The target was the hydrogenase maturation factor HypA from the Terrabacteria group.

Target sequence: MHELAVTKSLLDIVLQKKEEMNLEKILSIQLVVGKMQNYEEEWIQRYFEYVSEGTPAEGAKIQIRYLPVSFACKECGTEFEYNVKTDDKILCPSCGNMDCKLLTGREFYIESMEAV

Starting minibinder sequence: QRKRIGFLGLIVFLDFADGGEEPANYVIDDPFRPRPQPLGPADGREVDRETARRIRRLLRELVRELRRARGDREAIERAIREFVRRVLEAARRQ

Co-folded model of the target and the binder:
Amino acid sequence: MHELAVTKSLLDIVLQKKEEMNLEKILSIQLVVGKMQNYEEEWIQRYFEYVSEGTPAEGAKIQIRYLPVSFACKECGTEFEYNVKTDDKILCPSCGNMDCKLLTGREFYIESMEAV
Amino acid sequence: QRKRIGFLGLIVFLDFADGGEEPANYVIDDPFRPRPQPLGPADGREVDRETARRIRRLLRELVRELRRARGDREAIERAIREFVRRVLEAARRQ
């Protein structure tokens, strides 16, 4: 399952960083997540609670900053945002071409954590 | 004492060229380490050797851009989005 594999990866990264810095316990993790990933903070928190049980990251709070989905038109180069909840088609607002490439929205990264 | 530790831990969702619906996570540790290296796929699937070389090259470019950015949040985010975009393009050709 995507969510489980992602949260295991998240756990591995933060535990490795904790060991490198000789820290005792992870209290919170600050994530940046692109909206195309369709991950809800609630789901990530629940999966993380499951995988982190018994580790120094158990009980850590997941805090997410979301990034928008945006495209660039391959024909005219116009960059535009796309609302995954309300927009139906991916169309360039300048020329109407449907051949657009994804610019943002697939990011998933840690930018900080709080620990003791 | 409670500390906030800033670092960058990247997870990139790869789509393999065989048209599968099972993207793999590609884990990249902190790019600010003296010798950063990718950790590899999170779910046990491996990218091929050529793709791995391309990702390492892109990671070196990311490190240069992040050092140049020096805490400029907008520049940092631009560098990361470009890195993610290029990694996805490189993996898609597999």

All structures and binding outcomes here were predicted by computer, and none was measured.

The paired edits Val84→Ser and Leu88→Trp greatly reduced predicted affinity. On the binder's second helix, Leu88 had rested against target Arg106, while Val84 grazed Arg106 and Glu107. The new complex could not be modelled reliably, so contacts could not show whether the polar serine or the bulky tryptophan mattered more. The starting design remained the parent sequence.

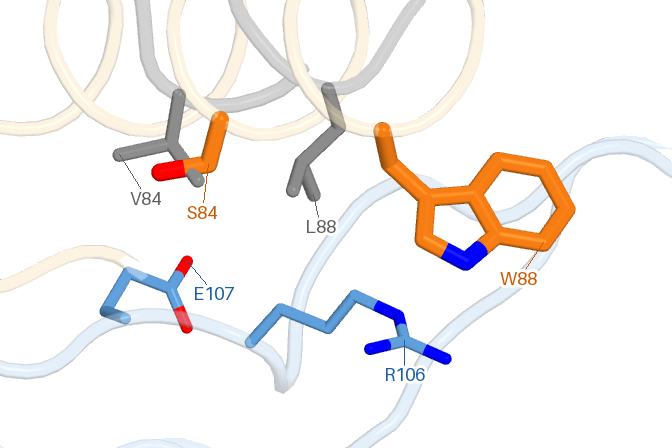
Val84→Ser and Leu88→Trp near target Arg106 and Glu107, with old side chains gray, new ones orange and target residues blue. Here and below, any dashes link polar atoms that lie close in one sampled model; the text goes by what most predictions agree on, which may be fewer bonds.

Carrying Lys3→Leu and Gly9→Phe, the binder was predicted to be much weaker than the parent sequence. Both original residues had bonded backbone to backbone with target strands, Lys3 with Ala115 and Gly9 with Ile110. No dependable pose emerged. Strand pairing brings chains close together, so a ring in place of glycine may have lacked room.

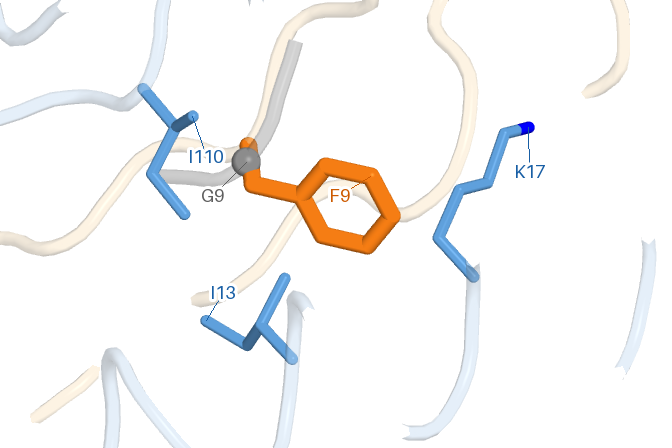
Gly9→Phe beside target Ile13, Lys17 and Ile110.

The Phe7→Trp, Leu10→Phe variant was a far weaker binder in the model. Binder Phe7, in a loop, had nestled among target Ile13, Lys17, Ile110 and Met113. Tryptophan kept the backbone bond to target Glu111 but lay against Tyr109 instead, suggesting that it was too large for the original site. Binder position 10 touched Tyr109 both before and after.

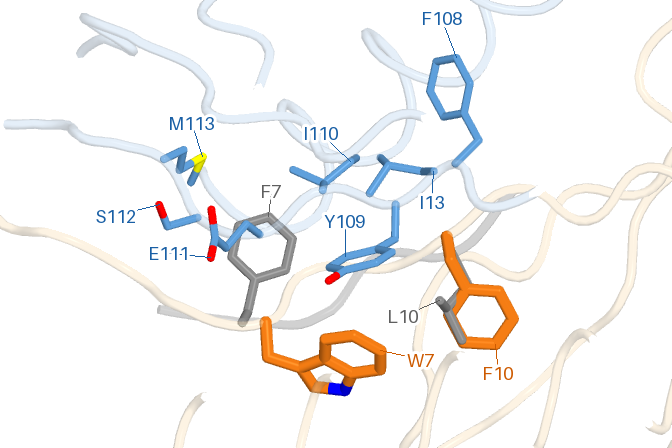
Phe7→Trp and Leu10→Phe with target Ile13, Tyr109, Ile110 and Met113.

The sequence containing Glu22→Gly and Pro23→Ile was predicted to bind more tightly. On the binder's third strand, Pro23 had touched target His2, whereas isoleucine met Ala5 and Val6 on the target's first helix, and binder Phe13 lost contact with Val6. A branched hydrophobic residue plausibly suited both the strand and this nonpolar patch. Position 22 had no lasting target contact in either form, though its contribution could not be excluded. This design became the parent sequence.

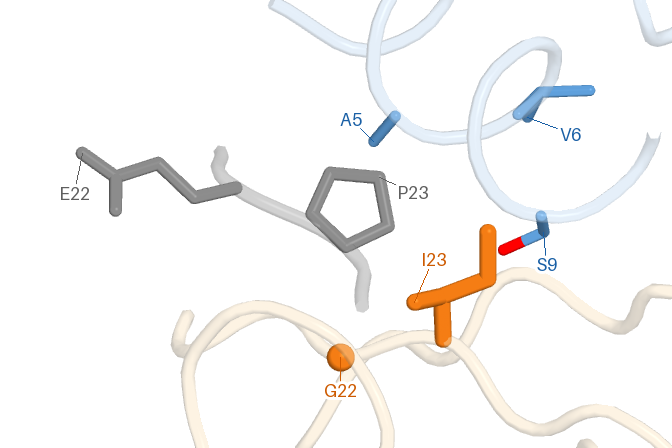
Pro23→Ile and Glu22→Gly near target Ala5, Val6 and Ser9, with the old binder laid onto the new pose.

The edits Ile5→Arg and Asp29→Tyr sharply lowered predicted affinity. Ile5, on the binder's first strand, had lain against target Met21, Leu23 and Met113, and binder Asp29 had formed a salt bridge with target Lys17. The variant's placement was uncertain, but putting a charge in a hydrophobic patch and removing an ion pair could each have been costly.

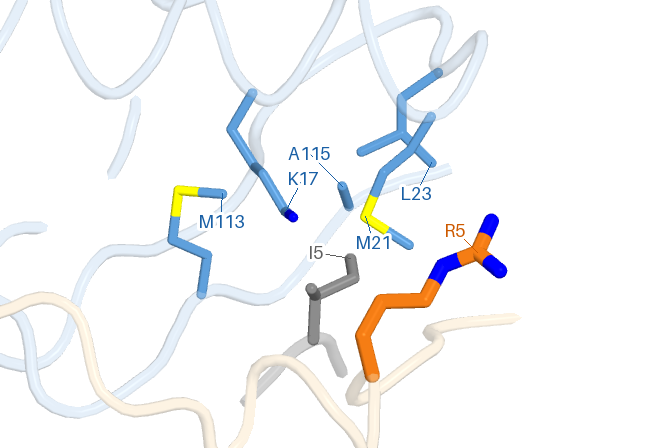
Ile5→Arg beside target Lys17, Met21, Leu23 and Met113.

With Phe7→Tyr and Asp15→Ala, the binder was expected to be much weaker than the parent sequence. Like tryptophan, tyrosine left the site around target Ile13 and Met113 for Tyr109, suggesting that even an added hydroxyl fitted poorly there. Alanine also gave up the salt bridge from binder Asp15 to target Arg106, so the penalty may have been shared.

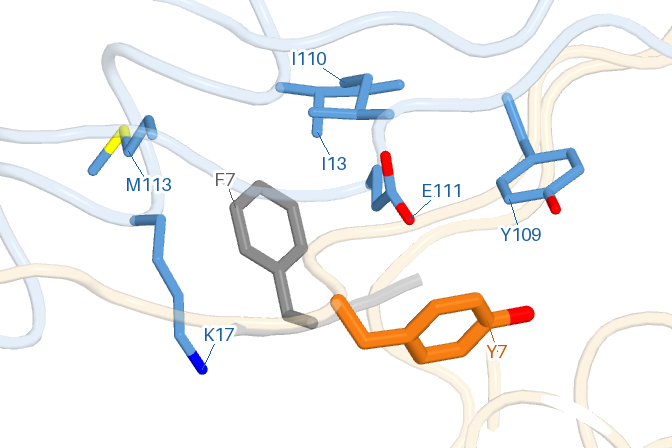
Phe7→Tyr with target Ile13, Lys17, Tyr109 and Met113.

The Leu10→Gly, Ile23→Asp variant was computed to be a far weaker binder. Binder Leu10 had leaned on target Tyr109, and binder Ile23 on target Ala5 and Val6. The model found no convincing arrangement for the complex. Both edits removed hydrophobic surface, and glycine and aspartate also tend to form strands poorly.

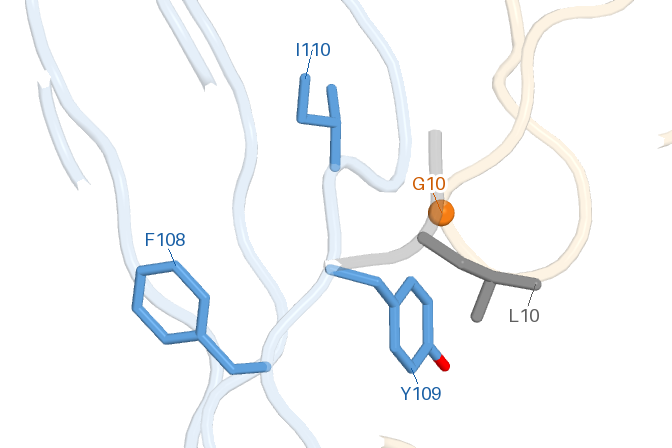
Leu10→Gly beside target Phe108, Tyr109 and Ile110.

The sequence containing Phe13→Pro and Tyr26→Phe bound more tightly in the prediction. On the binder's second strand, proline retained contact with target His2 but lacked the backbone hydrogen bond that Phe13 had made to Arg106. Binder position 26 made no persistent target contact with either ring. The contacts did not explain the gain, and neither edit was tested alone. Both were carried forward in the new parent sequence.

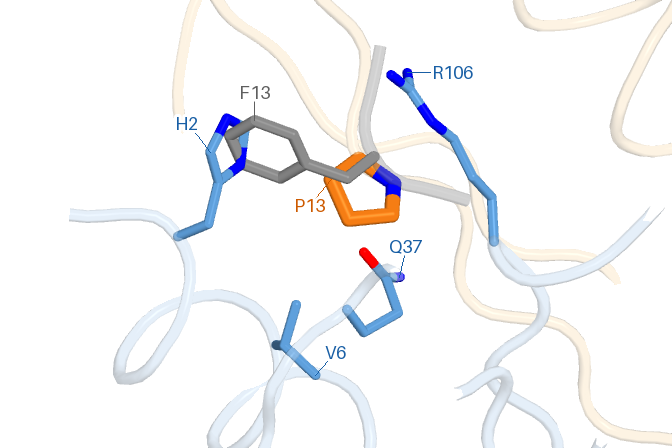
Phe13→Pro with target His2, Val6, Gln37 and Arg106.

The edits Leu8→Asn and Ile11→Tyr greatly reduced modelled affinity. Binder Ile11 had fitted among target Val6, Ser9, Leu10, Ile13 and Phe108 while pairing with the Phe108 backbone, and binder Leu8 had touched Tyr109. Neither replacement kept a stable contact, and the binder shifted on the target. Tyrosine may have been too large for this groove between helix and strand, and asparagine too polar for the neighbouring ring.

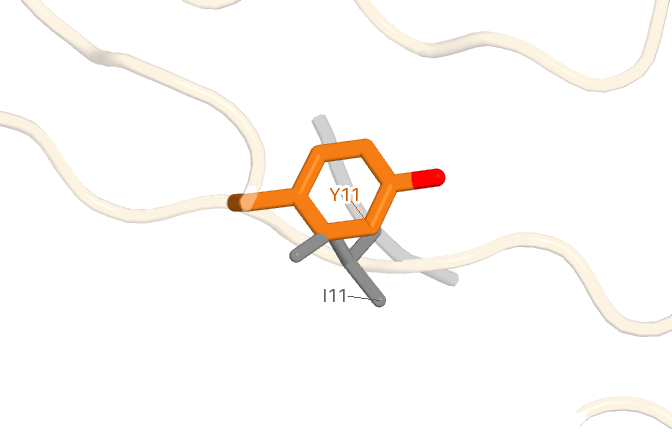
Ile11→Tyr, with the old binder laid onto the new pose and no target residue close enough to draw.

Carrying Gly9→Leu and Asp43→Tyr, the binder was predicted to be far weaker than the parent sequence. Leucine kept the backbone bond to target Ile110 and added side-chain contact with target Leu10, Ile13 and Ile110. However, binder Phe7 and Ile11 both lost Ile13, and binder Asn25 lost its hydrogen bond to target Ser9, as though leucine had wedged them away. In a binder loop, Tyr43 sat against target Ala5, which aspartate had only brushed.

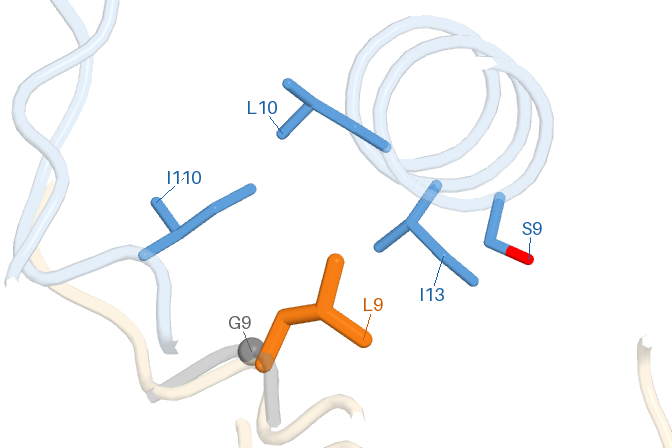
Gly9→Leu among target Ser9, Leu10, Ile13 and Ile110.

The Ile5→Arg, Asn25→Glu variant was a much weaker binder by prediction. Arginine preserved the backbone bond to target Met113 but traded side-chain contacts with Lys17, Leu23 and Met113 for Met21. Binder Glu25 still hydrogen-bonded to target Ser9, without asparagine's contact with Ile13. Arg5 had now accompanied a large loss with different partner edits, which suggested that this position needed a hydrophobic residue.

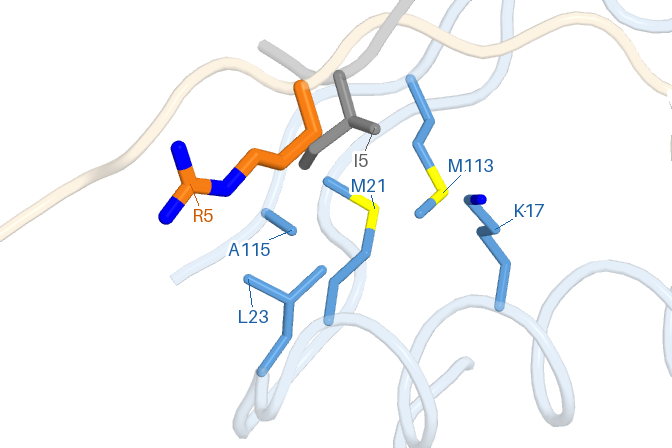
Ile5→Arg with target Lys17, Met21, Leu23 and Met113.

The sequence containing Ile80→Arg and Arg85→Val was expected to bind far more loosely. On the binder's second helix, Ile80 had rested on target Tyr109, which arginine scarcely reached. Val85 removed a positive charge near target Lys101 and only skimmed Leu102 and Leu103. Any relief of repulsion was apparently outweighed, perhaps by the poorer fit at Tyr109.

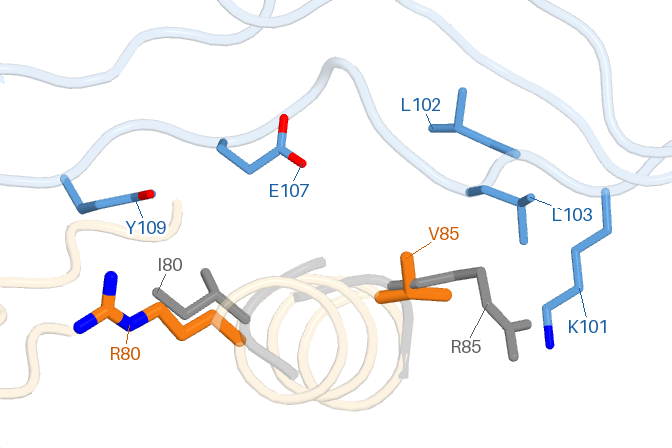
Ile80→Arg and Arg85→Val near target Lys101, Leu102, Leu103 and Tyr109.

The edits Leu14→Gln and Asn25→Asp severely reduced predicted affinity. Binder Leu14 had only grazed target His2, whereas binder Asn25 had bonded to Ser9 and touched Ile13. The variant could not be positioned with confidence. As with glutamate, a negative charge at position 25 may have been unwelcome beside the nonpolar Ile13, although the other edit could also have contributed.

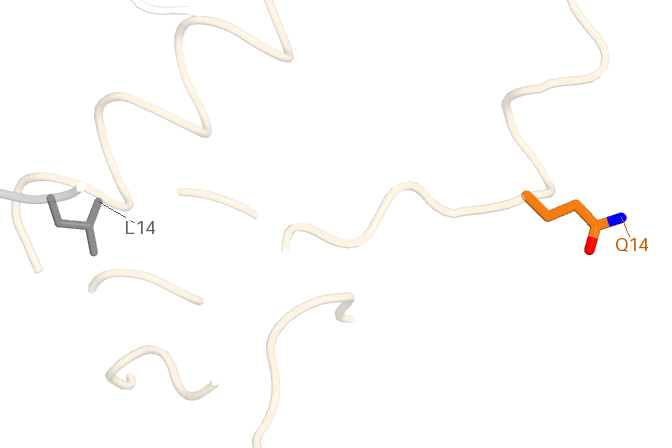
Leu14→Gln, with the variant laid onto the earlier design's pose and no target residue close enough to draw.

With Arg35→His and Ile80→Leu, the binder was modelled as weaker than the parent sequence. Histidine lost the salt bridge that Arg35, in a binder loop, had made with target Glu20, probably because it is shorter and mostly uncharged. Leu80 maintained contact with target Tyr109. Farther away, binder Arg4 lost its hydrogen bond to target Gln30 and its close fit against Ser112.

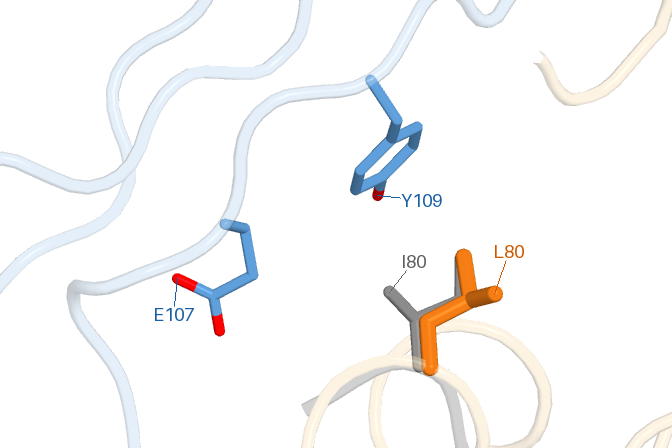
Ile80→Leu beside target Glu107 and Tyr109.

The Val27→Ala, Arg73→Glu variant was predicted to be a far weaker binder. Alanine on the binder's third strand still touched target Ile13, but binder Phe7 no longer did. Binder Arg73 had formed a salt bridge with target Glu111 despite lying near the like-charged Arg65. Glutamate engaged neither, so reversing the charge lost one ion pair without creating another.

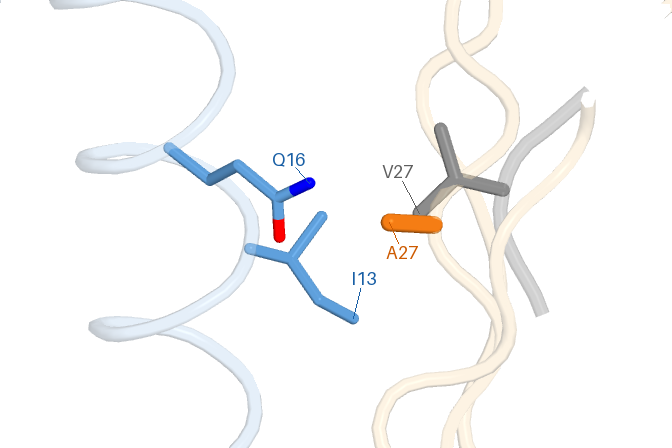
Val27→Ala near target Ile13 and Gln16.

The sequence containing Gly9→Phe and Glu21→Gly bound much more loosely in the model. Phe9 kept its backbone bond and pressed against target Ser9, Leu10, Ile13 and Ile110, while binder Phe7 and Ile11 again lost Ile13. The resemblance to Gly9→Leu suggested that a large side chain here displaced its neighbours. Binder Gly21 also gave up glutamate's contact with target His2.

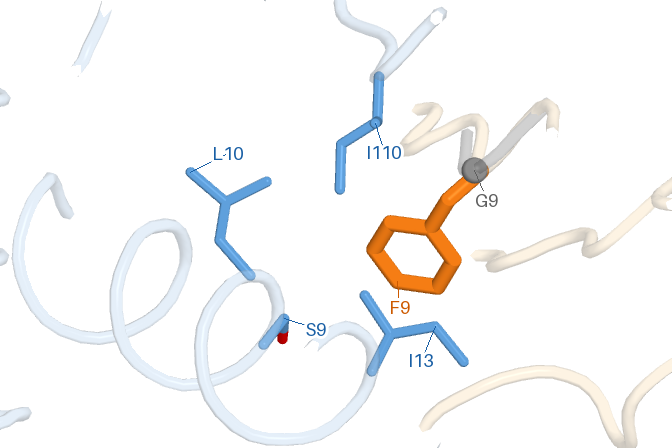
Gly9→Phe among target Ser9, Leu10, Ile13 and Ile110.

The edits Leu14→Tyr and Glu21→Met greatly lowered computed affinity. Binder position 14 remained only marginally in touch with target His2, position 21 still lay against it, and binder Pro13 gained contact with target Val6. These small changes did not account for so large a loss.

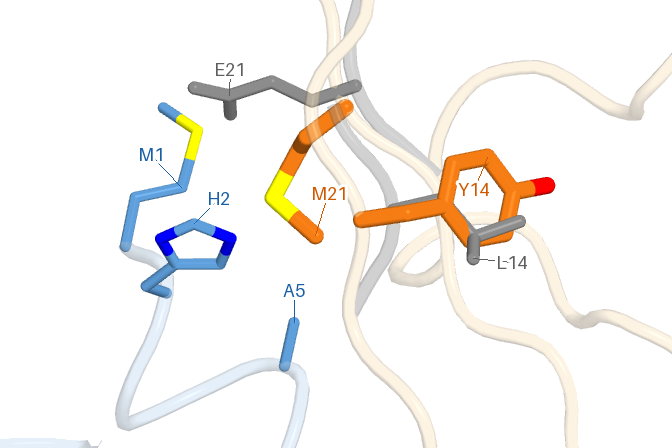
Leu14→Tyr and Glu21→Met near target Met1, His2 and Ala5.

Carrying Val27→Phe and Asp29→Trp, the binder was expected to be much weaker than the parent sequence. Phe27 extended beyond target Ile13 to Gln16 and Lys17, and Trp29 lay against Lys17 in place of aspartate's salt bridge. Binder Asp15 gained a salt bridge to target Arg106, but binder Phe7 lost target Ile13 and binder Lys3 lost target Leu23. The new rings may have crowded the target helix, at a cost greater than the benefit of removing a negative charge near its Glu20.

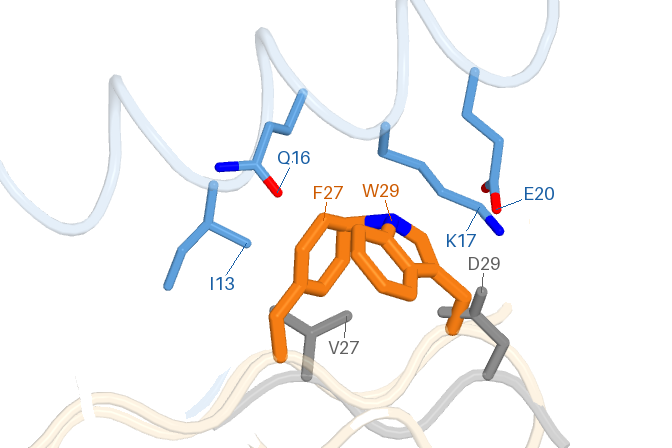
Val27→Phe and Asp29→Trp with target Ile13, Gln16, Lys17 and Glu20.

The best design overall combined Phe13→Pro, Glu22→Gly, Pro23→Ile and Tyr26→Phe. It was predicted to bind far better than the starting design, with a confidently modelled interface.

Final sequence: QRKRIGFLGLIVPLDFADGGEGIANFVIDDPFRPRPQPLGPADGREVDRETARRIRRLLRELVRELRRARGDREAIERAIREFVRRVLEAARRQ

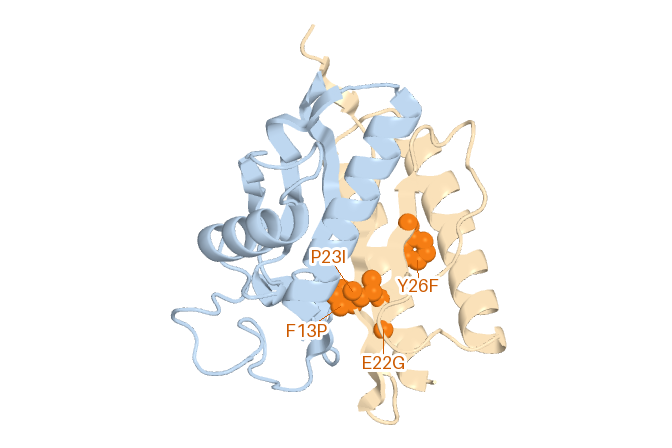
The whole final complex, with the target pale blue, the binder pale orange and side chains that differ from the start shown as orange spheres.

Because edits always came in pairs, preferences at single positions remained inferences. The predictions favored a binder whose backbone paired with the target's last strand, through binder Lys3, Ile5, Phe7, Gly9 and Ile11. Along that stretch, they favored a hydrophobic residue at binder position 5 against target Leu23 and Met113, phenylalanine at 7 beside target Ile13 and Met113, glycine at 9, and a compact aliphatic residue at 11 between target Val6 and Phe108. Binder Leu8, Leu10 and Ile80 covered target Tyr109.

Against the target's first helix, the favored design placed binder Ile23 on Ala5 and Val6, neutral Asn25 by Ser9, and Val27 on Ile13. Around this core, it kept salt bridges from binder Asp29, Arg35 and Arg73 to target Lys17, Glu20 and Glu111, respectively. The predictions argued against bulk at binder position 9, larger rings at 7 or 11, charges at 5, 23, 25 or 80, and new contacts gained by displacing Phe7 or Ile11 from target Ile13.